Q: The target is a bacterial toxin: MEFEFDEKKSDGNKQKHGLNFYEAQILFFDNNALQLKTLTVDEERRYLLIAMLENKHWSLIFTIRELESGEGFTNKIRIISARRSRQKERDLYEKNKTDSTRIG

The starting binder is a nanobody, numbered sequentially along its chain: QLQLQESGPGLVKPSETLSLTCTVSGGSISSSDYYWGWIRQPPGKGLEWIGDIDVSGLTFYNPSLENRVTISVDTSKNQFSLKLSSVTAADTAVYYCARLETTGDDDPEIDVRGQGTLVTVSS

Modelled complex:
């Protein structure tokens, strides 16, 4: 899994929300994370990841870029923002976690 | 710089749908750092948050209104909208569109607000 982001936006996110985009990458390894397909912005599909880190819910906005490499295409995750989850997002995360645990 | 302008009918009949549009200028609605929402102020009362939508399309509604509220965004027009169905006289208020922002673990706060438009529900 490869990541990219704007360093200045990462620093700003740390100052504003308490998480930079290096730290935010950990959210993608939450086994209970909920990923939602969202709006297309400037011809790029944006995704919402709702995940936990250190007992806090985070909502991360990202895009997936398909990049040409020497022998084909690879996918990179471009992190756009990460902020604390609002109650509806926390509820969605917890519902998904409960459903997945009970149903398997 | 960034400006928000409400538009829509100022008079709505009871039981019909209130429909407003907010046009954003001087900035892009596509920014992922913000929420785009609606608030209202009934005569002689405080501000009431109606709901908002983020760039991901996820909507957040006041639980007291959520059965009647639809907020949507049109990024190509740099606009977002409010529909409030089955209105009554209690829905008479000044309606504002707003850009909202969070800086922590709490609900968003108003960052930029439109000038407001009075909507009267009357026969």
């Amino acid at each position: 899994m490869e990541f990219e982001f704007d360093e200045k936006k990462s620093d700003g996110n740390k100052q504003k929300h308490g998480l930079n985009f290096y730290e935010a990458q950990i959210l993608f390894f939450d086994n209970n994370a909920l990923q939602l397909k969202t709006l297309t912005v400037d011809e790029e599909r944006r995704y919402l990841l709702i995940a936990m880190l250190e007992n806090k819910h985070w909502s991360l906005i990202f895009t997936i870029r398909e990049l040409e490499s020497g022998e084909g295409f690879t996918n990179k995750i471009r992190i756009i923002s990460a902020r604390r989850s609002r109650q509806k997002e926390r509820d969605l995360y917890e519902k998904n976690k409960t459903d997945s645990t009970r149903i398997g | 710089q960034l400006q928000l302008q409400e538009s829509g009918p100022g008079l709505v009949k009871p039981s019909e749908t209130l429909s407003l549009t907010c046009t954003v200028s001087g900035g892009s609605i596509s920014s992922s750092d913000y929420y785009w929402g609606w608030i209202r102020q009934p005569p002689g009362k405080g501000l009431e948050w109606i709901g908002d939508i983020d760039v991901s399309g996820l909507t957040f509604y006041n639980p007291s209104l959520e059965n009647r509220v639809t907020i949507s965004v049109d990024t190509s027009k740099n606009q977002f909208s409010l529909k409030l169905s089955s209105v009554t006289a209690a829905d008479t208020a000044v309606y504002y569109c707003a850009r909202l922002e969070t800086t922590g673990d709490d609900d968003p706060e108003i960052d930029v607000r439109g000038q407001g438009t009075l909507v009267t529900v009357s026969s």

A: All the complexes are computed models, so the binding outcomes are predictions, not measurements.

Q: What does L58E/F60D do to the nanobody?

A: Predicted affinity is far lower. In CDR2, L58 and F60 lie against target K88 and E89, with F60 also meeting R86. The variant cannot be placed reliably, but the acids plausibly remove nonpolar cover from these long side chains and repel E89.

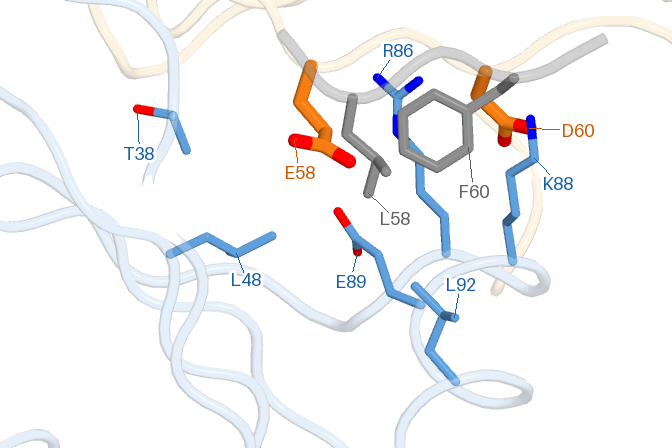
L58E/F60D near target R86, K88 and E89, with old side chains gray, new ones orange and target residues blue. These views use one predicted model apiece and draw its polar contacts as dashes; the discussion ignores those that don't recur across predictions.

Q: And Y35N/D105K?

A: It performs about the same in silico. In CDR1, Y35 rests against target R83 and R86 and hydrogen-bonds to R83, whereas asparagine only grazes them. Position 105 in CDR3 stays peripheral. The binder shifts, losing D54's salt bridge to target R83, perhaps offset by new contacts with target T38, T40 and I61.

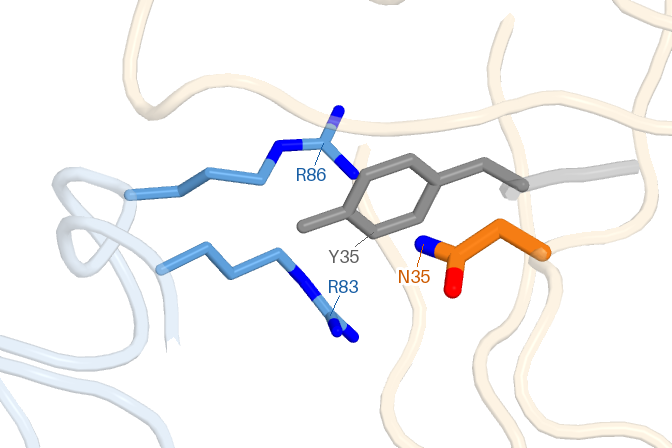
Y35N beside target R83 and R86.

Q: How does Y35E/S56K fare?

A: It is much less likely to bind, by the model. It replaces both Y35's ring and the small S56, which sits against target T38 and shares a backbone hydrogen bond with L39. Lysine may crowd that spot, though no dependable structure emerges.

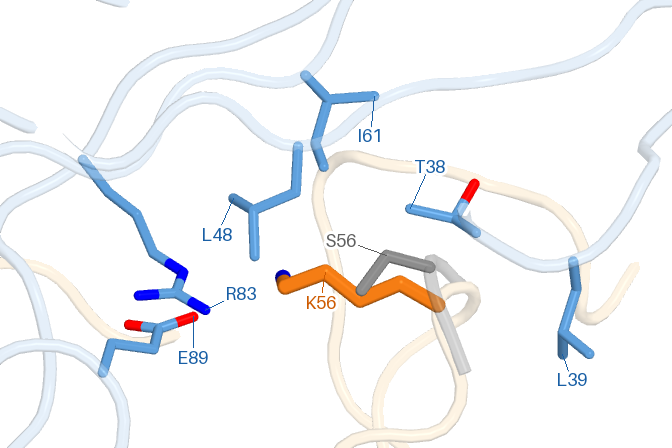
S56K near target T38, L39 and L48.

Q: What about G57I/T59I?

A: This design underperforms in silico, and its placement is uncertain. Originally, G57 skims target L39 and T59's backbone hydrogen-bonds to target K88. Branched isoleucines might distort this stretch of CDR2.

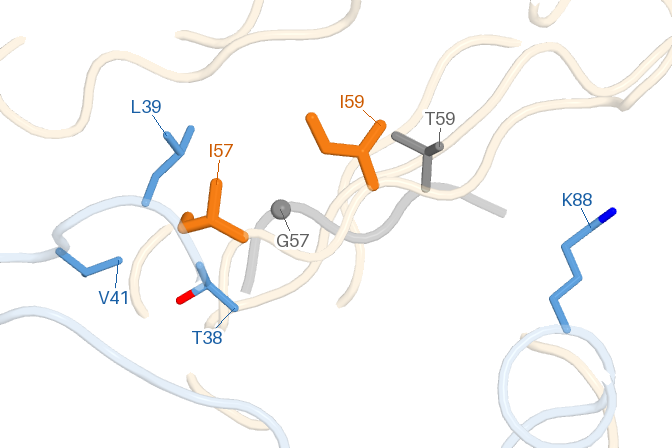
G57I/T59I with target L39 and K88.

Q: And S31T/F60V?

A: Predicted affinity is lower. T31 gains contact with target R46, while V60 keeps target R86 and K88 but loses E89. Binder E101 also stops resting against target K16. Valine may be too small to replace the ring, although neither substitution is isolated.

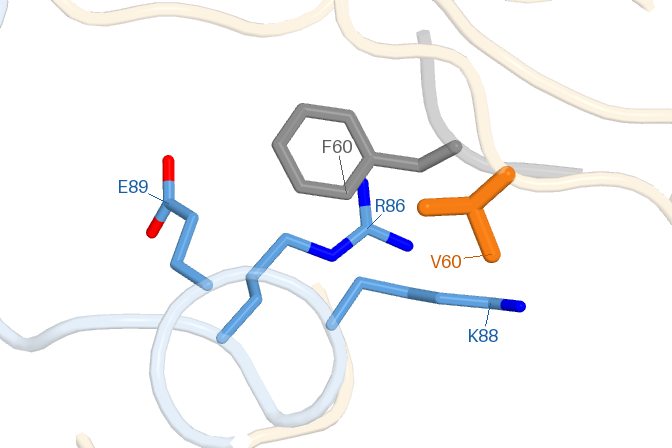
F60V beside target R86, K88 and E89.

Q: What happens with S56A/F60Y?

A: It is predicted to bind more tightly and becomes the baseline. A56 meets target L48 instead of T38, a sensible nonpolar pairing, and binder V55 takes over the backbone bond to target L39. Y60 retains target R86 and K88, while binder L58 reaches target L92. Either substitution could be responsible.

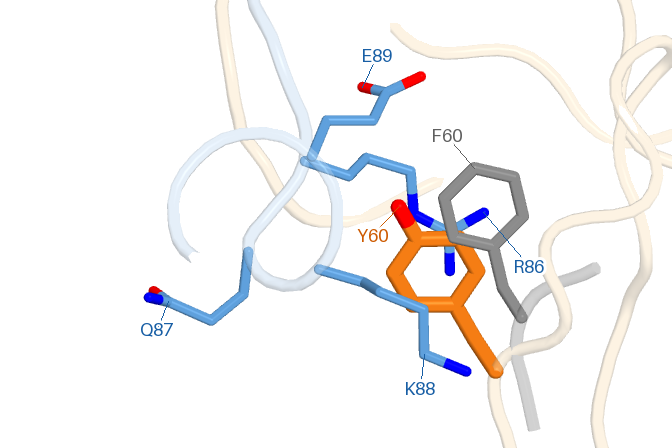
F60Y beside target R86, K88 and E89.

Q: From there, what does L58N/Y60G do?

A: It underperforms badly in silico, with no trustworthy placement. Baseline L58 touches target K88 and L92, and Y60 covers target R86 and K88. A polar amide and a glycine probably cannot replace those surfaces.

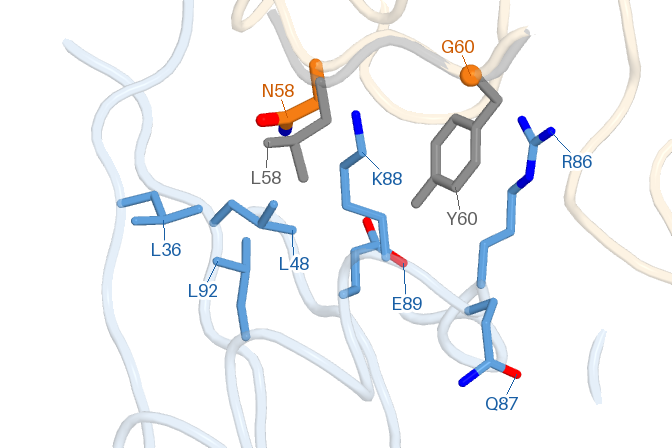
L58N/Y60G laid onto the baseline's pose, near target R86, K88 and L92.

Q: How about Y60F/G104S?

A: The model predicts weaker binding. F60 keeps the ring's contacts and adds target E89, while binder L58 trades target K88 for L36. Position 104 remains marginal, near target R84. These contacts do not clearly explain the decline.

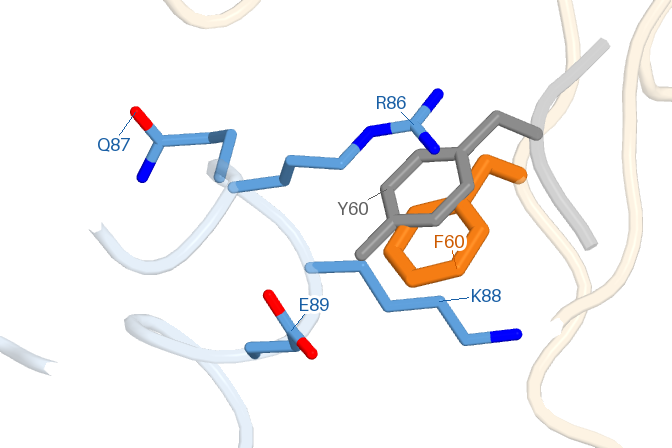
Y60F with target R86, K88 and E89.

Q: And Y35W/P108W?

A: Predicted affinity hardly changes. W35 keeps target R86 but loses R83, and W108 gives up proline's contact with R86. The larger rings bring no evident benefit, so the baseline stays.

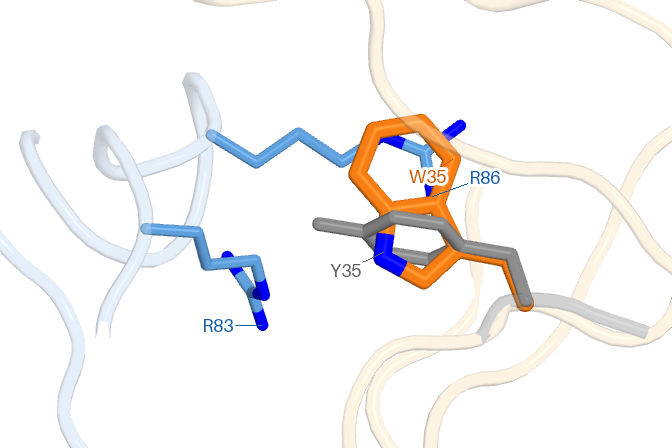
Y35W beside target R83 and R86.

Q: What comes of V55T/G57F?

A: It is predicted to bind far more weakly. F57 reaches target L39 and V41, but T55 loses valine's contact with target T38 and its backbone bond to L39. The binder shifts, pulling A56 off target L48 and L58 off target K88 and L92. The added ring apparently cannot compensate for an unseated CDR2.

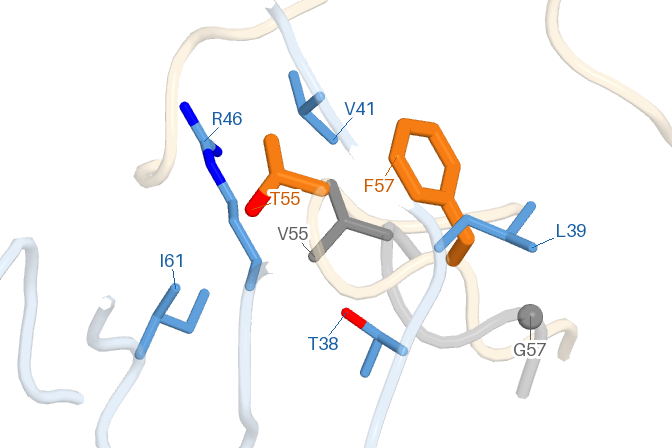
V55T/G57F near target T38, L39 and V41.

Q: And D33N/Y60F?

A: It underperforms the baseline in silico. Where D33 makes only glancing contacts, N33 lies against target I61 and hydrogen-bonds to S81. F60 again adds target E89. These gains leave the result unexplained, though tyrosine's missing hydroxyl or aspartate's missing charge may matter.

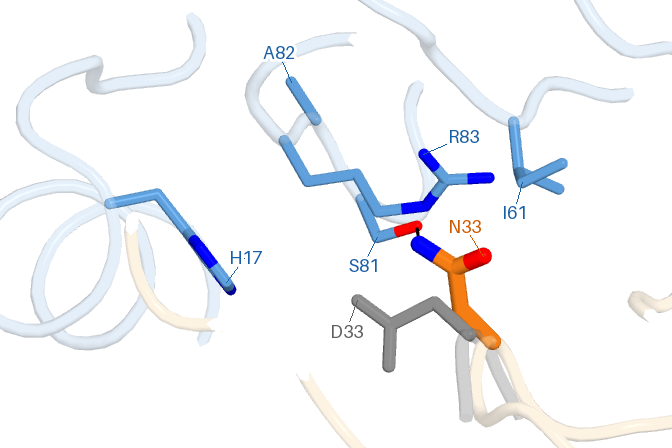
D33N near target I61, S81 and R83.

Q: What about G57P/Y60N?

A: Binding is less likely, by the model. P57 loses glycine's light touch on target L39, and neighboring A56 leaves target L48. N60 still meets target R86 and hydrogen-bonds to K88's backbone. Proline may constrain the loop, or that bond may be a poor substitute for a ring.

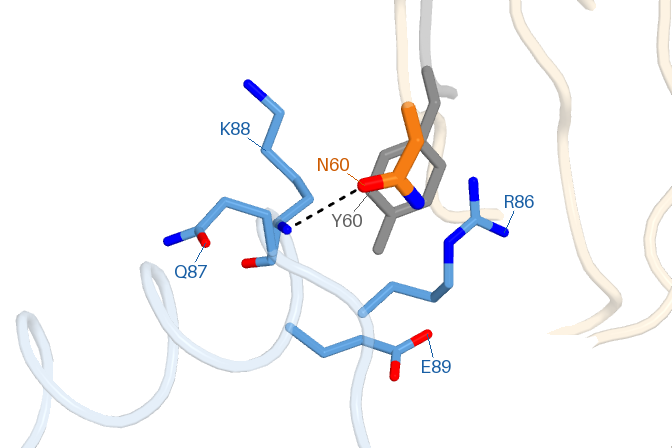
Y60N beside target R86 and K88.

Q: How does S30T/D107P compare?

A: Predicted affinity is higher, and both substitutions carry forward. T30 loses serine's backbone hydrogen bonds to target T40 and R46, and position 107 makes no lasting contact before or after. Elsewhere, binder D33 and Y60 gain hydrogen bonds to target R83 and E89, respectively, while Y35 loses its own to R83. The benefit may be indirect, perhaps through proline stiffening CDR3.

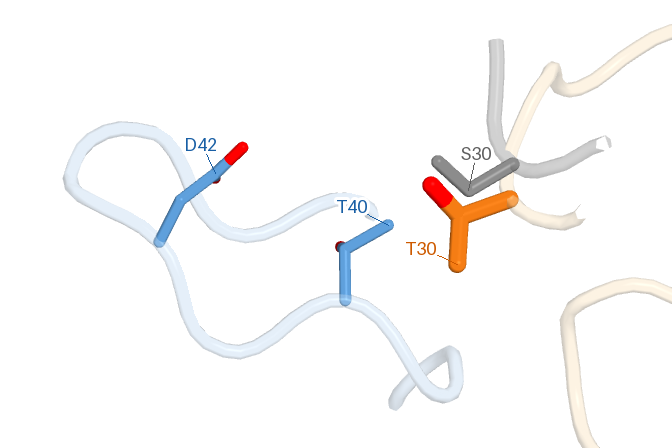
S30T near target T40 and D42.

Q: What does Y35S/T102L do on that baseline?

A: It outperforms it in silico and becomes the new baseline. S35 largely withdraws from target R86, while L102 covers both R83 and R86, where threonine meets only R86. Some hydrogen bonds disappear, including binder Y60's to target E89. Shrinking one side chain may let the other settle along the arginines' nonpolar stems, but their contributions cannot be separated.

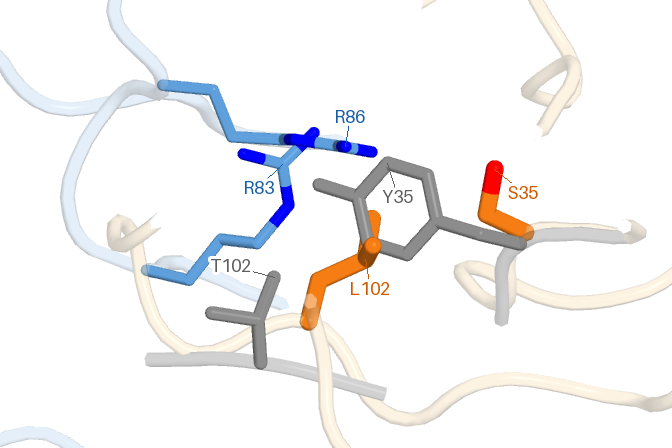
Y35S/T102L beside target R83 and R86.

Q: And S32D/L102F?

A: Predicted affinity is lower. Position 32 only brushes target R46 either way. F102 extends leucine's contacts to target R84 and S85, but binder L58 loses target L36. The cost could come from the ring's bulk or the added charge.

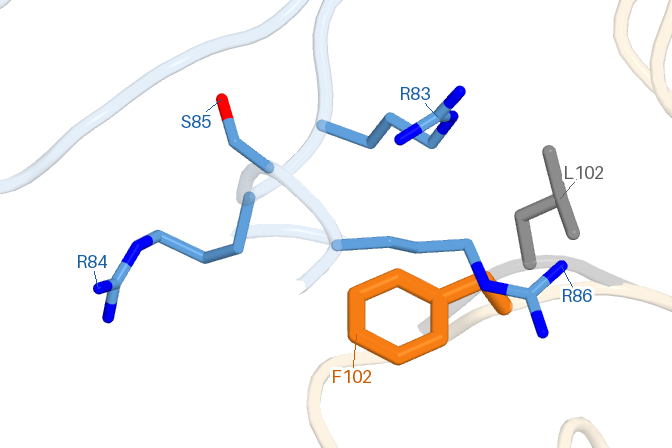
L102F along target R83 through R86.

Q: What about D33E/Y60F?

A: The model finds it about as likely to bind, so the baseline stands. E33 gives up aspartate's contact with target I61, hydrogen bond to S81 and salt bridge to R83, while F60 adds target E89. Unless the effects cancel, neither those D33 contacts nor the tyrosine hydroxyl seems essential here.

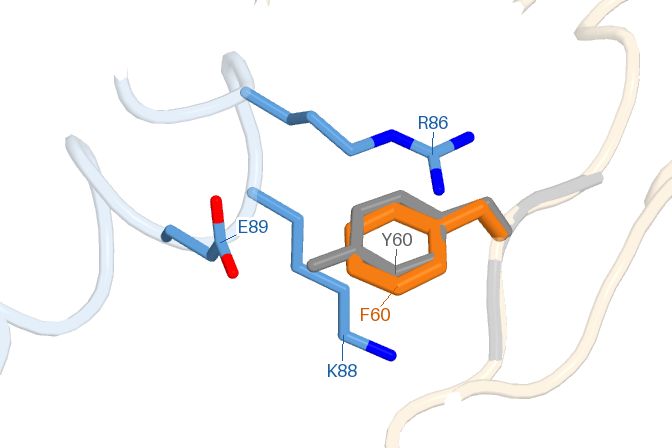
Y60F near target R86, K88 and E89.

Q: And D52E/G104Y?

A: It is predicted to bind much more weakly. E52 preserves the salt bridge to target R86, and Y104 lies against target R84 and R90, which glycine only skims. However, binder D106 loses its salt bridge to R86, P108 leaves that arginine, and L58 leaves target L36. Either larger side chain might disrupt the arrangement around R86.

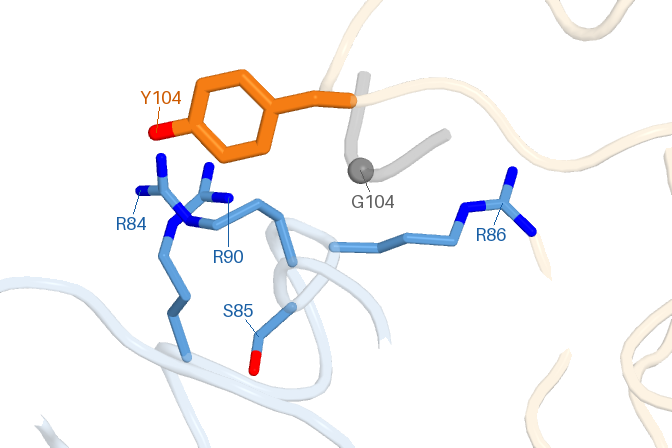
G104Y near target R84, R86 and R90.

Q: Which design is best overall?

A: The one carrying S30T/Y35S/S56A/F60Y/T102L/D107P, with predicted affinity far above the start and a confidently modeled interface: QLQLQESGPGLVKPSETLSLTCTVSGGSITSSDYSWGWIRQPPGKGLEWIGDIDVAGLTYYNPSLENRVTISVDTSKNQFSLKLSSVTAADTAVYYCARLELTGDDPPEIDVRGQGTLVTVSS

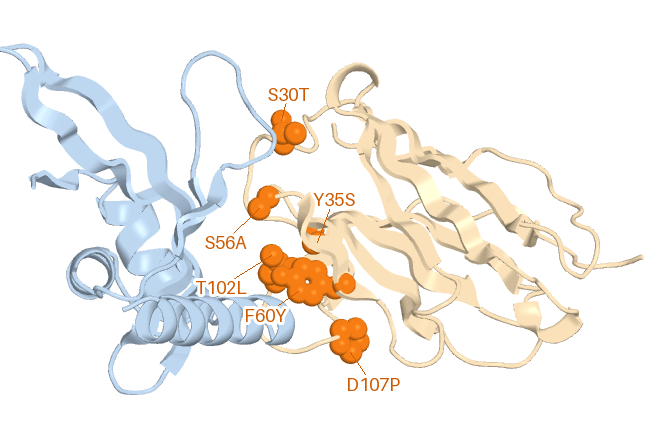
The final complex, with the target pale blue, the binder pale orange and side chains that differ from the start as orange spheres.

Q: What does this target want from a binder?

A: The predictions favor surrounding target R86 with short acids at binder positions 52 and 106, an aromatic ring at 60 and leucine at 102, the last paired with a small residue at 35. The acids meet the arginine's charge while the ring and leucine cover its flanks.

They also favor a compact, nonpolar CDR2: V55 against target T38 with a backbone bond to L39, A56 against target L48, and L58 against target L36 and L92. Binder D33 and E101 add salt bridges to target R83 and K16, respectively, though D33 appears replaceable.

Because the substitutions come in pairs, individual blame is uncertain. Still, the predictions argue against stripping the large side chains from binder positions 58 and 60, replacing G57, putting lysine at 56, or enlarging 52 and 104 together, even where a bigger residue makes new contacts.